Engineer: The target is acidic phospholipase A2 2 from Tropidechis carinatus: NLYQFGNMIQCANHGRRPTRHYMDYGCYCGKGGSGTPVDELDRCCQTHDDCYGEAEKLPACNYMMSGPYYNTYSYECNDGELTCKDNNDECKAFICNCDRTAAICFARAPYNDANWNIDTKTRC

The starting minibinder has 79 residues: MSKITKEREKALDKLHDKIMKESGGKISEDQEILIKEAIEDNFELFLAVMGDKLTEEELLETFKNNVLDEFFLVQEESQ

Computed backbone of the complex, before any changes:
């Protein structure tokens, strides 16, 4: 679920940056998604958005609260290492991997303050 | 700029208190502080992602359910 994703972001970045700094960034981080990603971090967000789109199309994600923001999966964080556990159903496992991949991607990508809170109507 | 109101803060404090009460003493005092900080940080995430799509009531209920599931659904499986 979205709370778990926020915790994954903190796990991978070791608490160096508040989770909210990854929202309203570039063209894809947070709400929306259009245009060309502005940098590597924005590409992480585009990939995550696409991953959630694929999860919504999975036949296995057809039950109540199976959507990417709501479906509670099983994961752990060990010293910055994220693991999606084996006791997840197919839908939960897919969403967990979407979130894990994005959290790792966010931690590796350079953060450019100039790309936070851009005018998406004109630049995307 | 944070959009957390006094009513939202009260709802988050109630949620934190519920987690502490229902954890059965499995959460240390240091972890209690970290959990409170994580709740506040992640609520800002929820505002950014879903704040324009949900009513205030729906937003708080969704957040509460996501947080409680993390602490109690997953922890039960770990016991």
């Amino acid at each position: 679920n979205l709370y778990q994703f926020g915790n994954m972001i903190q796990c991978a970045n070791h608490g160096r940056r508040p989770t909210r700094h990854y929202m309203d960034y570039g063209c894809y981080c947070g709400k929306g998604g259009s245009g060309t990603p502005v940098d590597e971090l924005d590409r992480c967000c585009q990939t995550h958005d696409d991953c959630y789109g694929e999860a919504e199309k999975l036949p296995a994600c057809n039950y109540m609260m199976s959507g990417p923001y709501y479906n509670t999966y099983s994961y752990e964080c060990n010293d910055g290492e994220l693991t999606c556990k084996d006791n997840n159903d197919e839908c939960k496992a897919f969403i967990c991997n979407c979130d894990r991949t994005a959290a790792i991607c966010f931690a590796r990508a350079p953060y450019n303050d100039a790309n936070w809170n851009i005018d998406t109507k004109t630049r995307c | 700029m944070s959009k957390i109101t006094k009513e939202r803060e009260k709802a988050l404090d109630k949620l934190h208190d519920k987690i502490m009460k229902e954890s059965g003493g499995k959460i240390s005092e240091d972890q209690e502080i970290l959990i409170k900080e994580a709740i506040e940080d992640n609520f800002e995430l929820f505002l950014a992602v879903m704040g324009d799509k949900l009513t205030e009531e729906e937003l708080l209920e969704t957040f509460k359910n996501n947080v409680l599931d993390e602490f109690f659904l997953v922890q039960e499986e770990s016991q």

Where do they meet?

Analyst: Binder helix 2 lies across target Leu2, Tyr3, Thr19 and Met23, while helix 3 reaches target Asn1, Tyr3, Gln4, Tyr70 and Thr72. All structures and outcomes here are a model's predictions, plausible but untested by experiment.

Engineer: What does changing binder asparagine 42 to glutamine do?

Analyst: Computed binding holds steady. The longer amide on helix 2 still touches target Tyr3 and Gly6 and hydrogen-bonds to Asn7. The starting design remains the baseline.

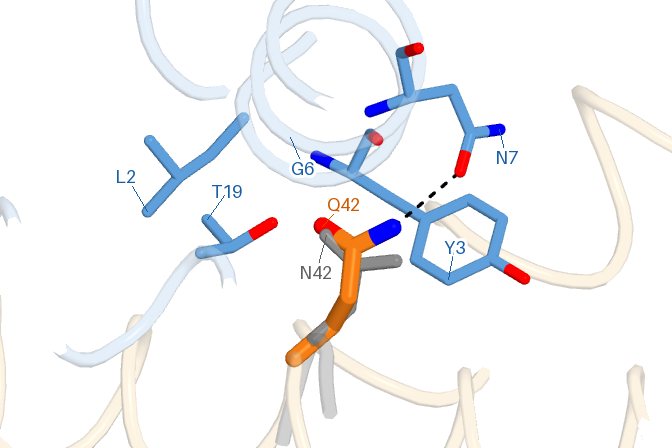
Asparagine 42 (gray) to glutamine (orange), with target Tyr3, Gly6 and Asn7 in blue. Here and below, any dashes link polar atoms that lie close in one sampled model; the discussion ignores those that don't recur across predictions.

Engineer: And glutamate 22 to isoleucine?

Analyst: It is predicted to boost binding, and joins the baseline. Neither side chain makes steady target contact from helix 1, so the effect is probably indirect. Elsewhere, binder Glu77 gains a hydrogen bond to target Ser74 and a salt bridge to Lys85.

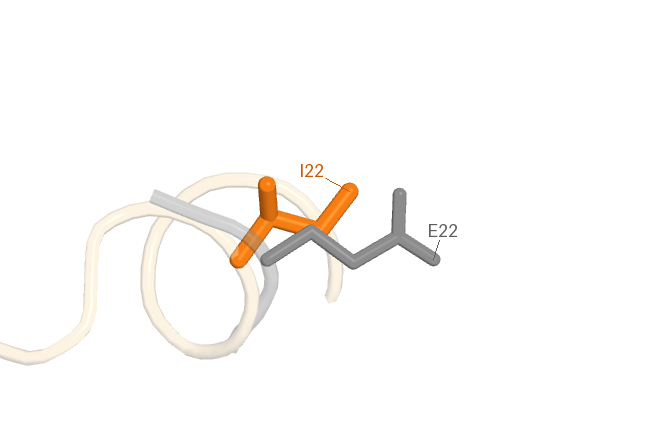
Glutamate 22 to isoleucine, with no target residue nearby.

Engineer: Phenylalanine 46 to leucine, with leucine 73 to histidine?

Analyst: Computed binding goes down, so neither stays. The smaller Leu46 loses target Tyr3 and only grazes Leu2. His73 hydrogen-bonds to target Ser74, but binder Glu77 loses both its links. Either edit could be responsible.

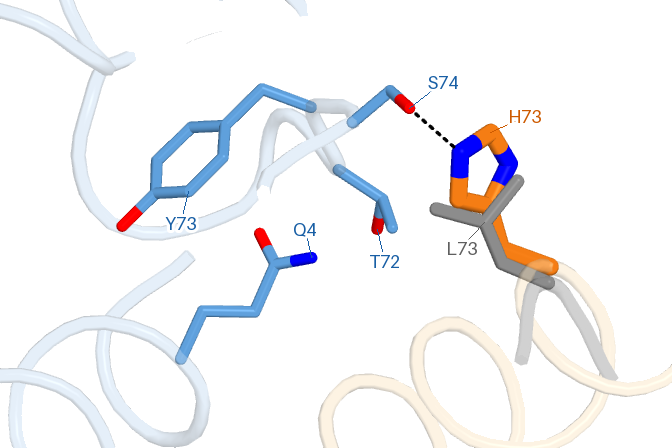
Leucine 73 to histidine, beside target Thr72 and Ser74.

Engineer: What about asparagine 66 to isoleucine?

Analyst: Predicted binding is about level, and the baseline stands. This helix 3 residue keeps its backbone hydrogen bond to target Asn1, but trades a bond to Tyr69's backbone for hydrophobic contact with Leu2 and Tyr3, perhaps an even exchange.

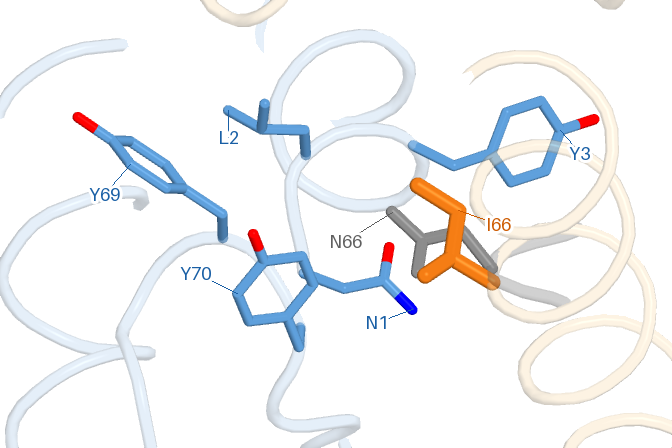
Asparagine 66 to isoleucine, among target Asn1, Leu2, Tyr3 and Tyr69.

Engineer: Valine 67 to methionine, plus leucine 73 to phenylalanine?

Analyst: The pair is predicted to diminish binding and is dropped. Met67 touches target Tyr3 as valine does, while position 73 shifts from target Ser74 to Thr72. Binder Glu77 again loses its bond to Ser74, which may contribute.

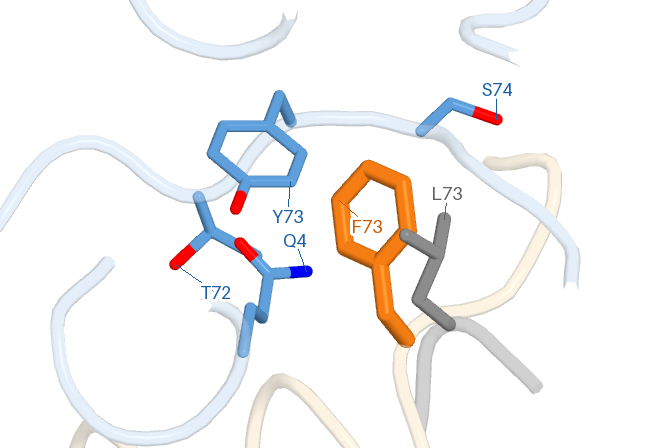
Leucine 73 to phenylalanine, near target Thr72 and Ser74.

Engineer: Aspartate 41 to asparagine, asparagine 66 to methionine and glutamate 77 to lysine?

Analyst: Computed binding goes down, leaving the baseline in place. Asn41 still bonds to target Thr19, and Met66 meets target Tyr70. However, Lys77 puts a positive charge beside target Lys85, probably turning attraction into repulsion. Binder Leu45 and Phe46 also lose target Leu2.

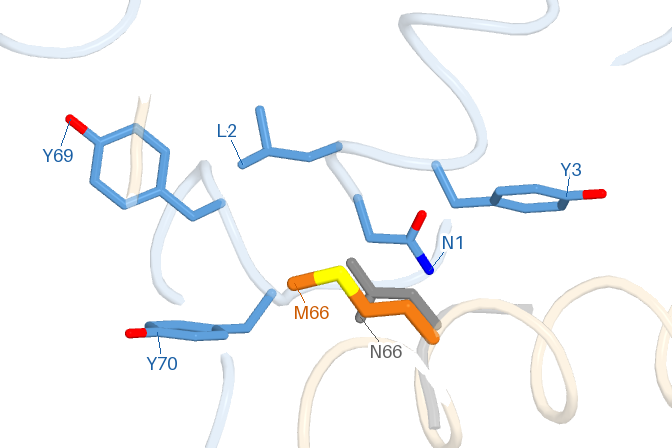
Asparagine 66 to methionine, with target Asn1 and Tyr70.

Engineer: Aspartate 41 to serine, asparagine 66 to tryptophan and leucine 73 to tyrosine?

Analyst: These are predicted to diminish binding sharply, and none is kept. No reliable bound arrangement emerges. Two bulky rings might crowd helix 3 against the target, but that is conjecture.

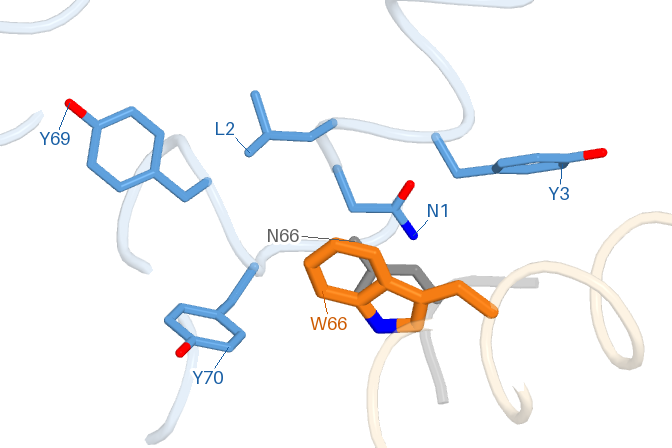
Asparagine 66 to tryptophan, near target Asn1, Tyr69 and Tyr70.

Engineer: Asparagine 42 to isoleucine, valine 49 to alanine and phenylalanine 63 to leucine?

Analyst: Computed binding goes far down, and the design is discarded. Its placement is uncertain, but isoleucine cannot supply the side-chain bond to target Asn7, and the two smaller residues may cover target Leu2, Tyr69 and Tyr3 less well.

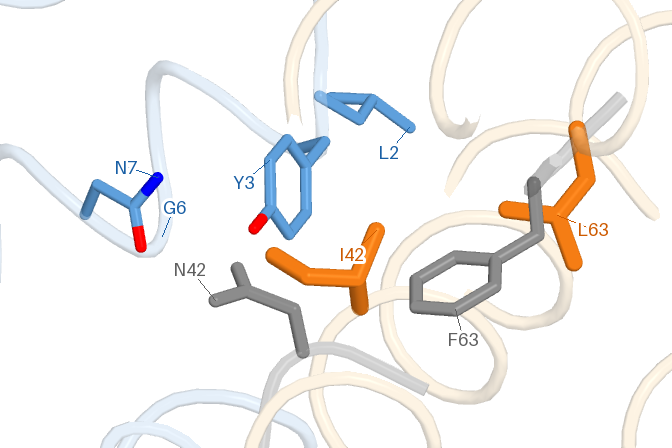
Asparagine 42 to isoleucine and phenylalanine 63 to leucine, with target Tyr3 and Asn7.

Engineer: Asparagine 66 to isoleucine, now with glutamate 76 to lysine?

Analyst: Computed binding goes up, and both enter the baseline. Ile66 again meets target Leu2 and Tyr3, and binder Glu77 adds a hydrogen bond to target Asn87. Since Ile66 alone is neutral, Lys76 seems to matter despite lacking steady target contact, perhaps by easing repulsion within the acidic helix 3.

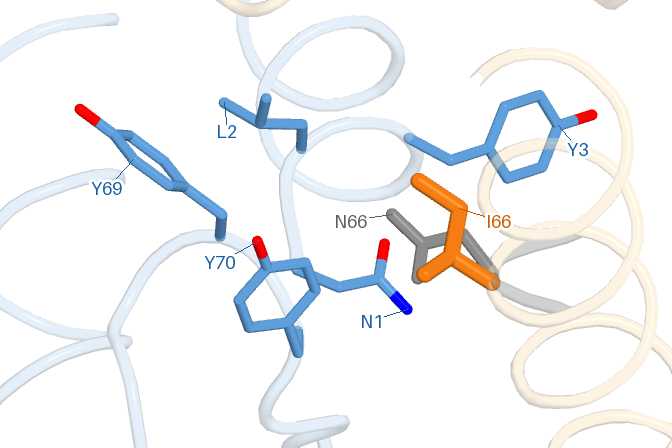
Asparagine 66 to isoleucine, beside target Asn1, Leu2 and Tyr3.

Engineer: Aspartate 41 to asparagine, phenylalanine 63 to tyrosine and glutamate 70 to aspartate?

Analyst: Together they are predicted to boost binding, and all carry forward. Asn41 loses the hydrogen bonds to target Thr19, while Tyr63 keeps target Tyr3 and Asp70 keeps the bond to target Gln4. Binder Ala38 and Leu45 gain target Tyr3 and Phe5 respectively, suggesting a snugger fit for helix 2.

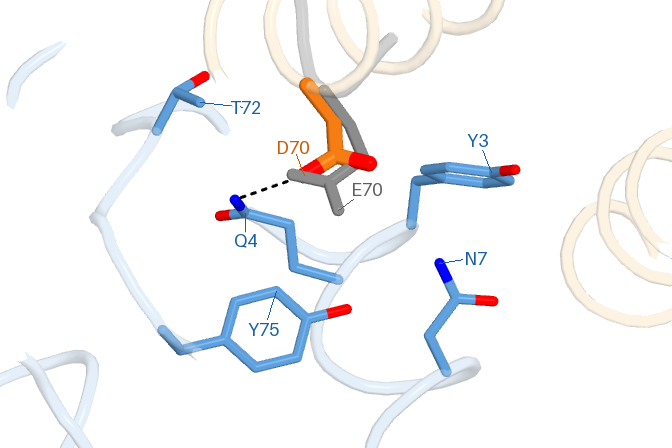
Glutamate 70 to aspartate, with target Tyr3 and Gln4.

Engineer: Glutamine 31 to glutamate, asparagine 41 to aspartate and leucine 47 to glutamate?

Analyst: Predicted binding hardly moves, so the baseline stays. Asp41 regains target Thr19 and forms a salt bridge with Arg20, while neither glutamate makes lasting target contact. The contacts don't explain why the extra bonds bring no net gain.

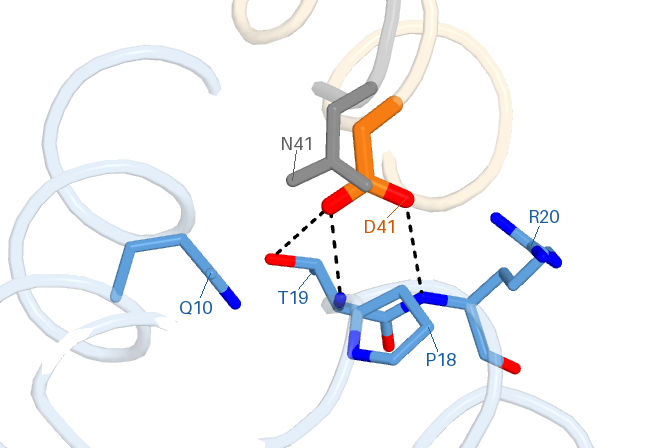
Asparagine 41 to aspartate, beside target Thr19 and Arg20.

Engineer: Methionine 50 to leucine, aspartate 70 to glutamate and glutamate 77 to lysine?

Analyst: Computed binding goes down steeply, and all are dropped. Without a dependable structure, the cause is open. Lys77 may repel target Lys85, and branched leucine may fit poorly where Met50 spans target Leu2, Tyr69 and Tyr70.

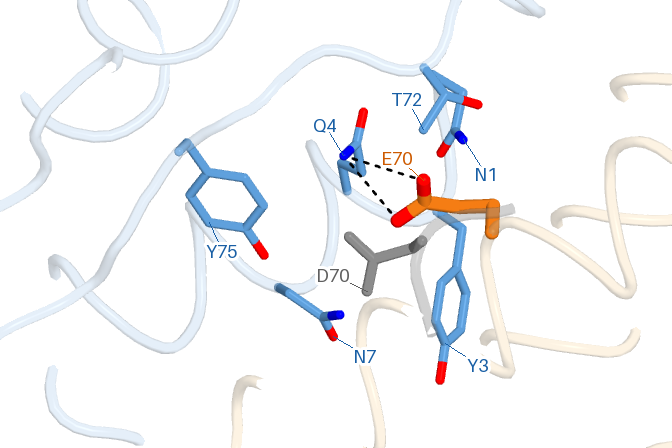
Aspartate 70 to glutamate, near target Tyr3, Gln4 and Tyr75.

Engineer: Glutamate 58 to lysine, with isoleucine 66 to serine?

Analyst: This design is predicted to diminish binding greatly and is set aside. It cannot be placed reliably. Small, polar serine probably sacrifices isoleucine's packing against target Asn1 and Tyr3, though the charge reversal at 58, outside the contact surface, could also matter.

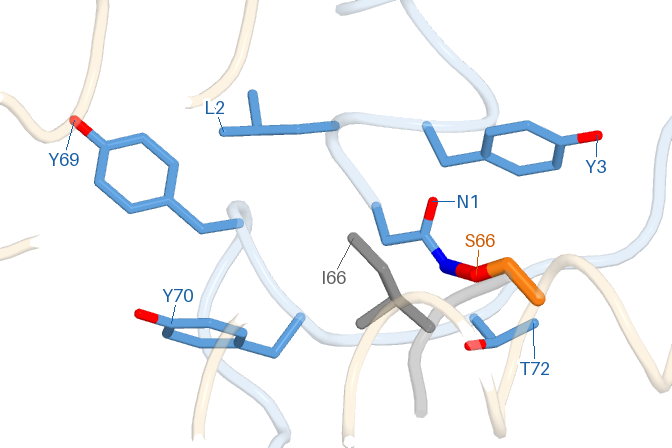
Isoleucine 66 to serine, with target Asn1 and Tyr3.

Engineer: Tyrosine 63 to phenylalanine and aspartate 70 to glutamate?

Analyst: With these reversals, computed binding goes down, so the baseline holds. Both positions keep their partners, but binder Ala38 loses target Tyr3. Since Asn41 remains, the earlier gain probably depends on Tyr63, Asp70 or both.

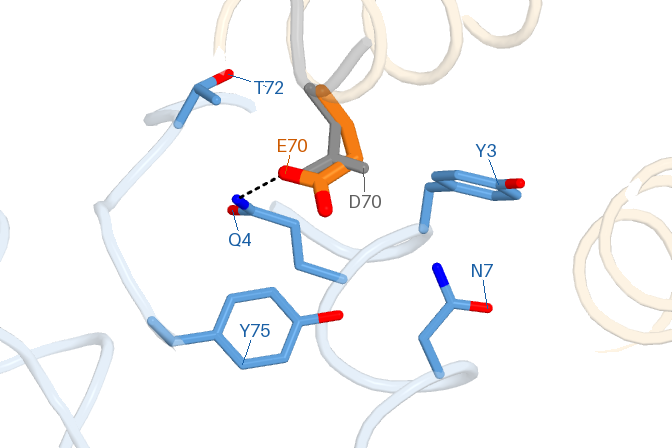
Aspartate 70 to glutamate, beside target Tyr3 and Gln4.

Engineer: Isoleucine 27 to leucine, plus threonine 62 to glycine?

Analyst: Computed binding is essentially unchanged, and neither is adopted. Position 27 sits in a loop without steady target contact. Gly62 on helix 3 gives up target Tyr70, but binder Phe46 and Ile66 reach that residue, possibly compensating.

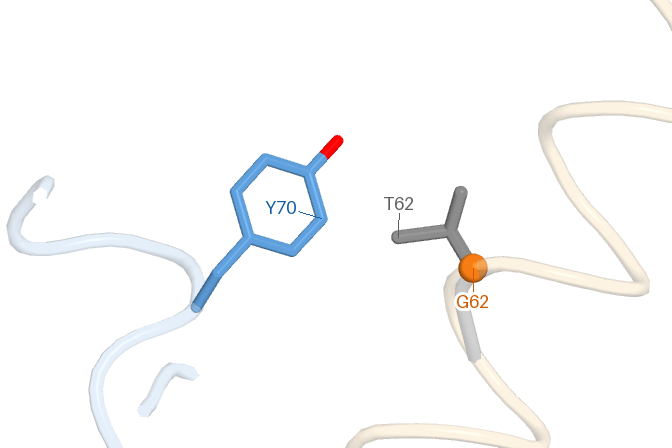
Threonine 62 to glycine, with target Tyr70.

Engineer: And threonine 62 to glycine alone?

Analyst: No real change in binding is predicted, and threonine stays. Binder Phe46 again takes up contact with target Tyr70, so the side chain at 62 appears dispensable.

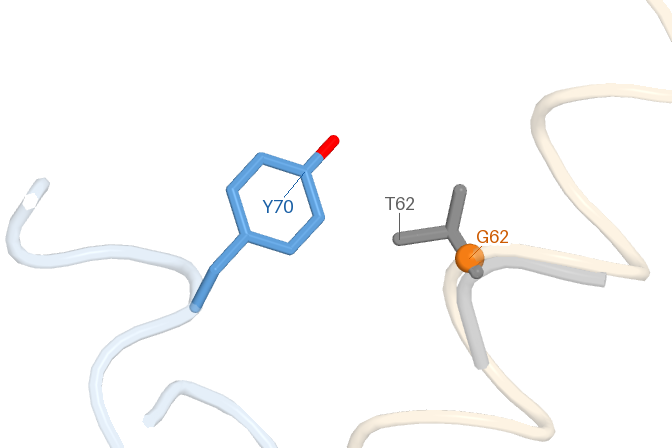
Threonine 62 to glycine, near target Tyr70.

Engineer: Which design comes out best overall?

Analyst: The one carrying Ile22, Asn41, Tyr63, Ile66, Asp70 and Lys76, with computed binding far above the start: MSKITKEREKALDKLHDKIMKISGGKISEDQEILIKEAIENNFELFLAVMGDKLTEEELLETYKNIVLDDFFLVQKESQ

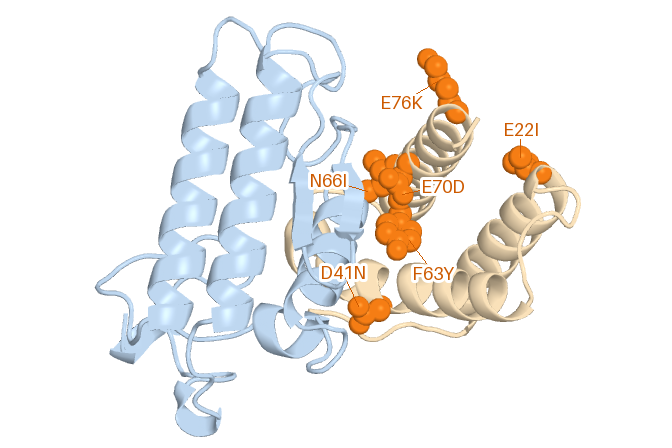
The final complex, with the target pale blue, the binder pale orange and changed side chains as orange spheres.

Engineer: What does this target want from a binder?

Analyst: The predictions favor hydrophobic cover over the target's N-terminal helix. Binder Leu45, Phe46, Val49 and Met50 surround target Leu2, while binder Ala38, Tyr63, Ile66 and Val67 meet target Tyr3. Around that core, they favor an amide at binder position 42 for target Asn7, a short acid at 70 for Gln4 (supported only alongside Tyr63), and an acid at 77 for Lys85. Binder Ile22 and Lys76 seem to help indirectly, and positions 41 and 62 look tolerant.

The predictions disfavor lysine at 77, rings at 73, serine or tryptophan at 66, and smaller side chains at 46 and 49, although each of those warnings comes from combined edits.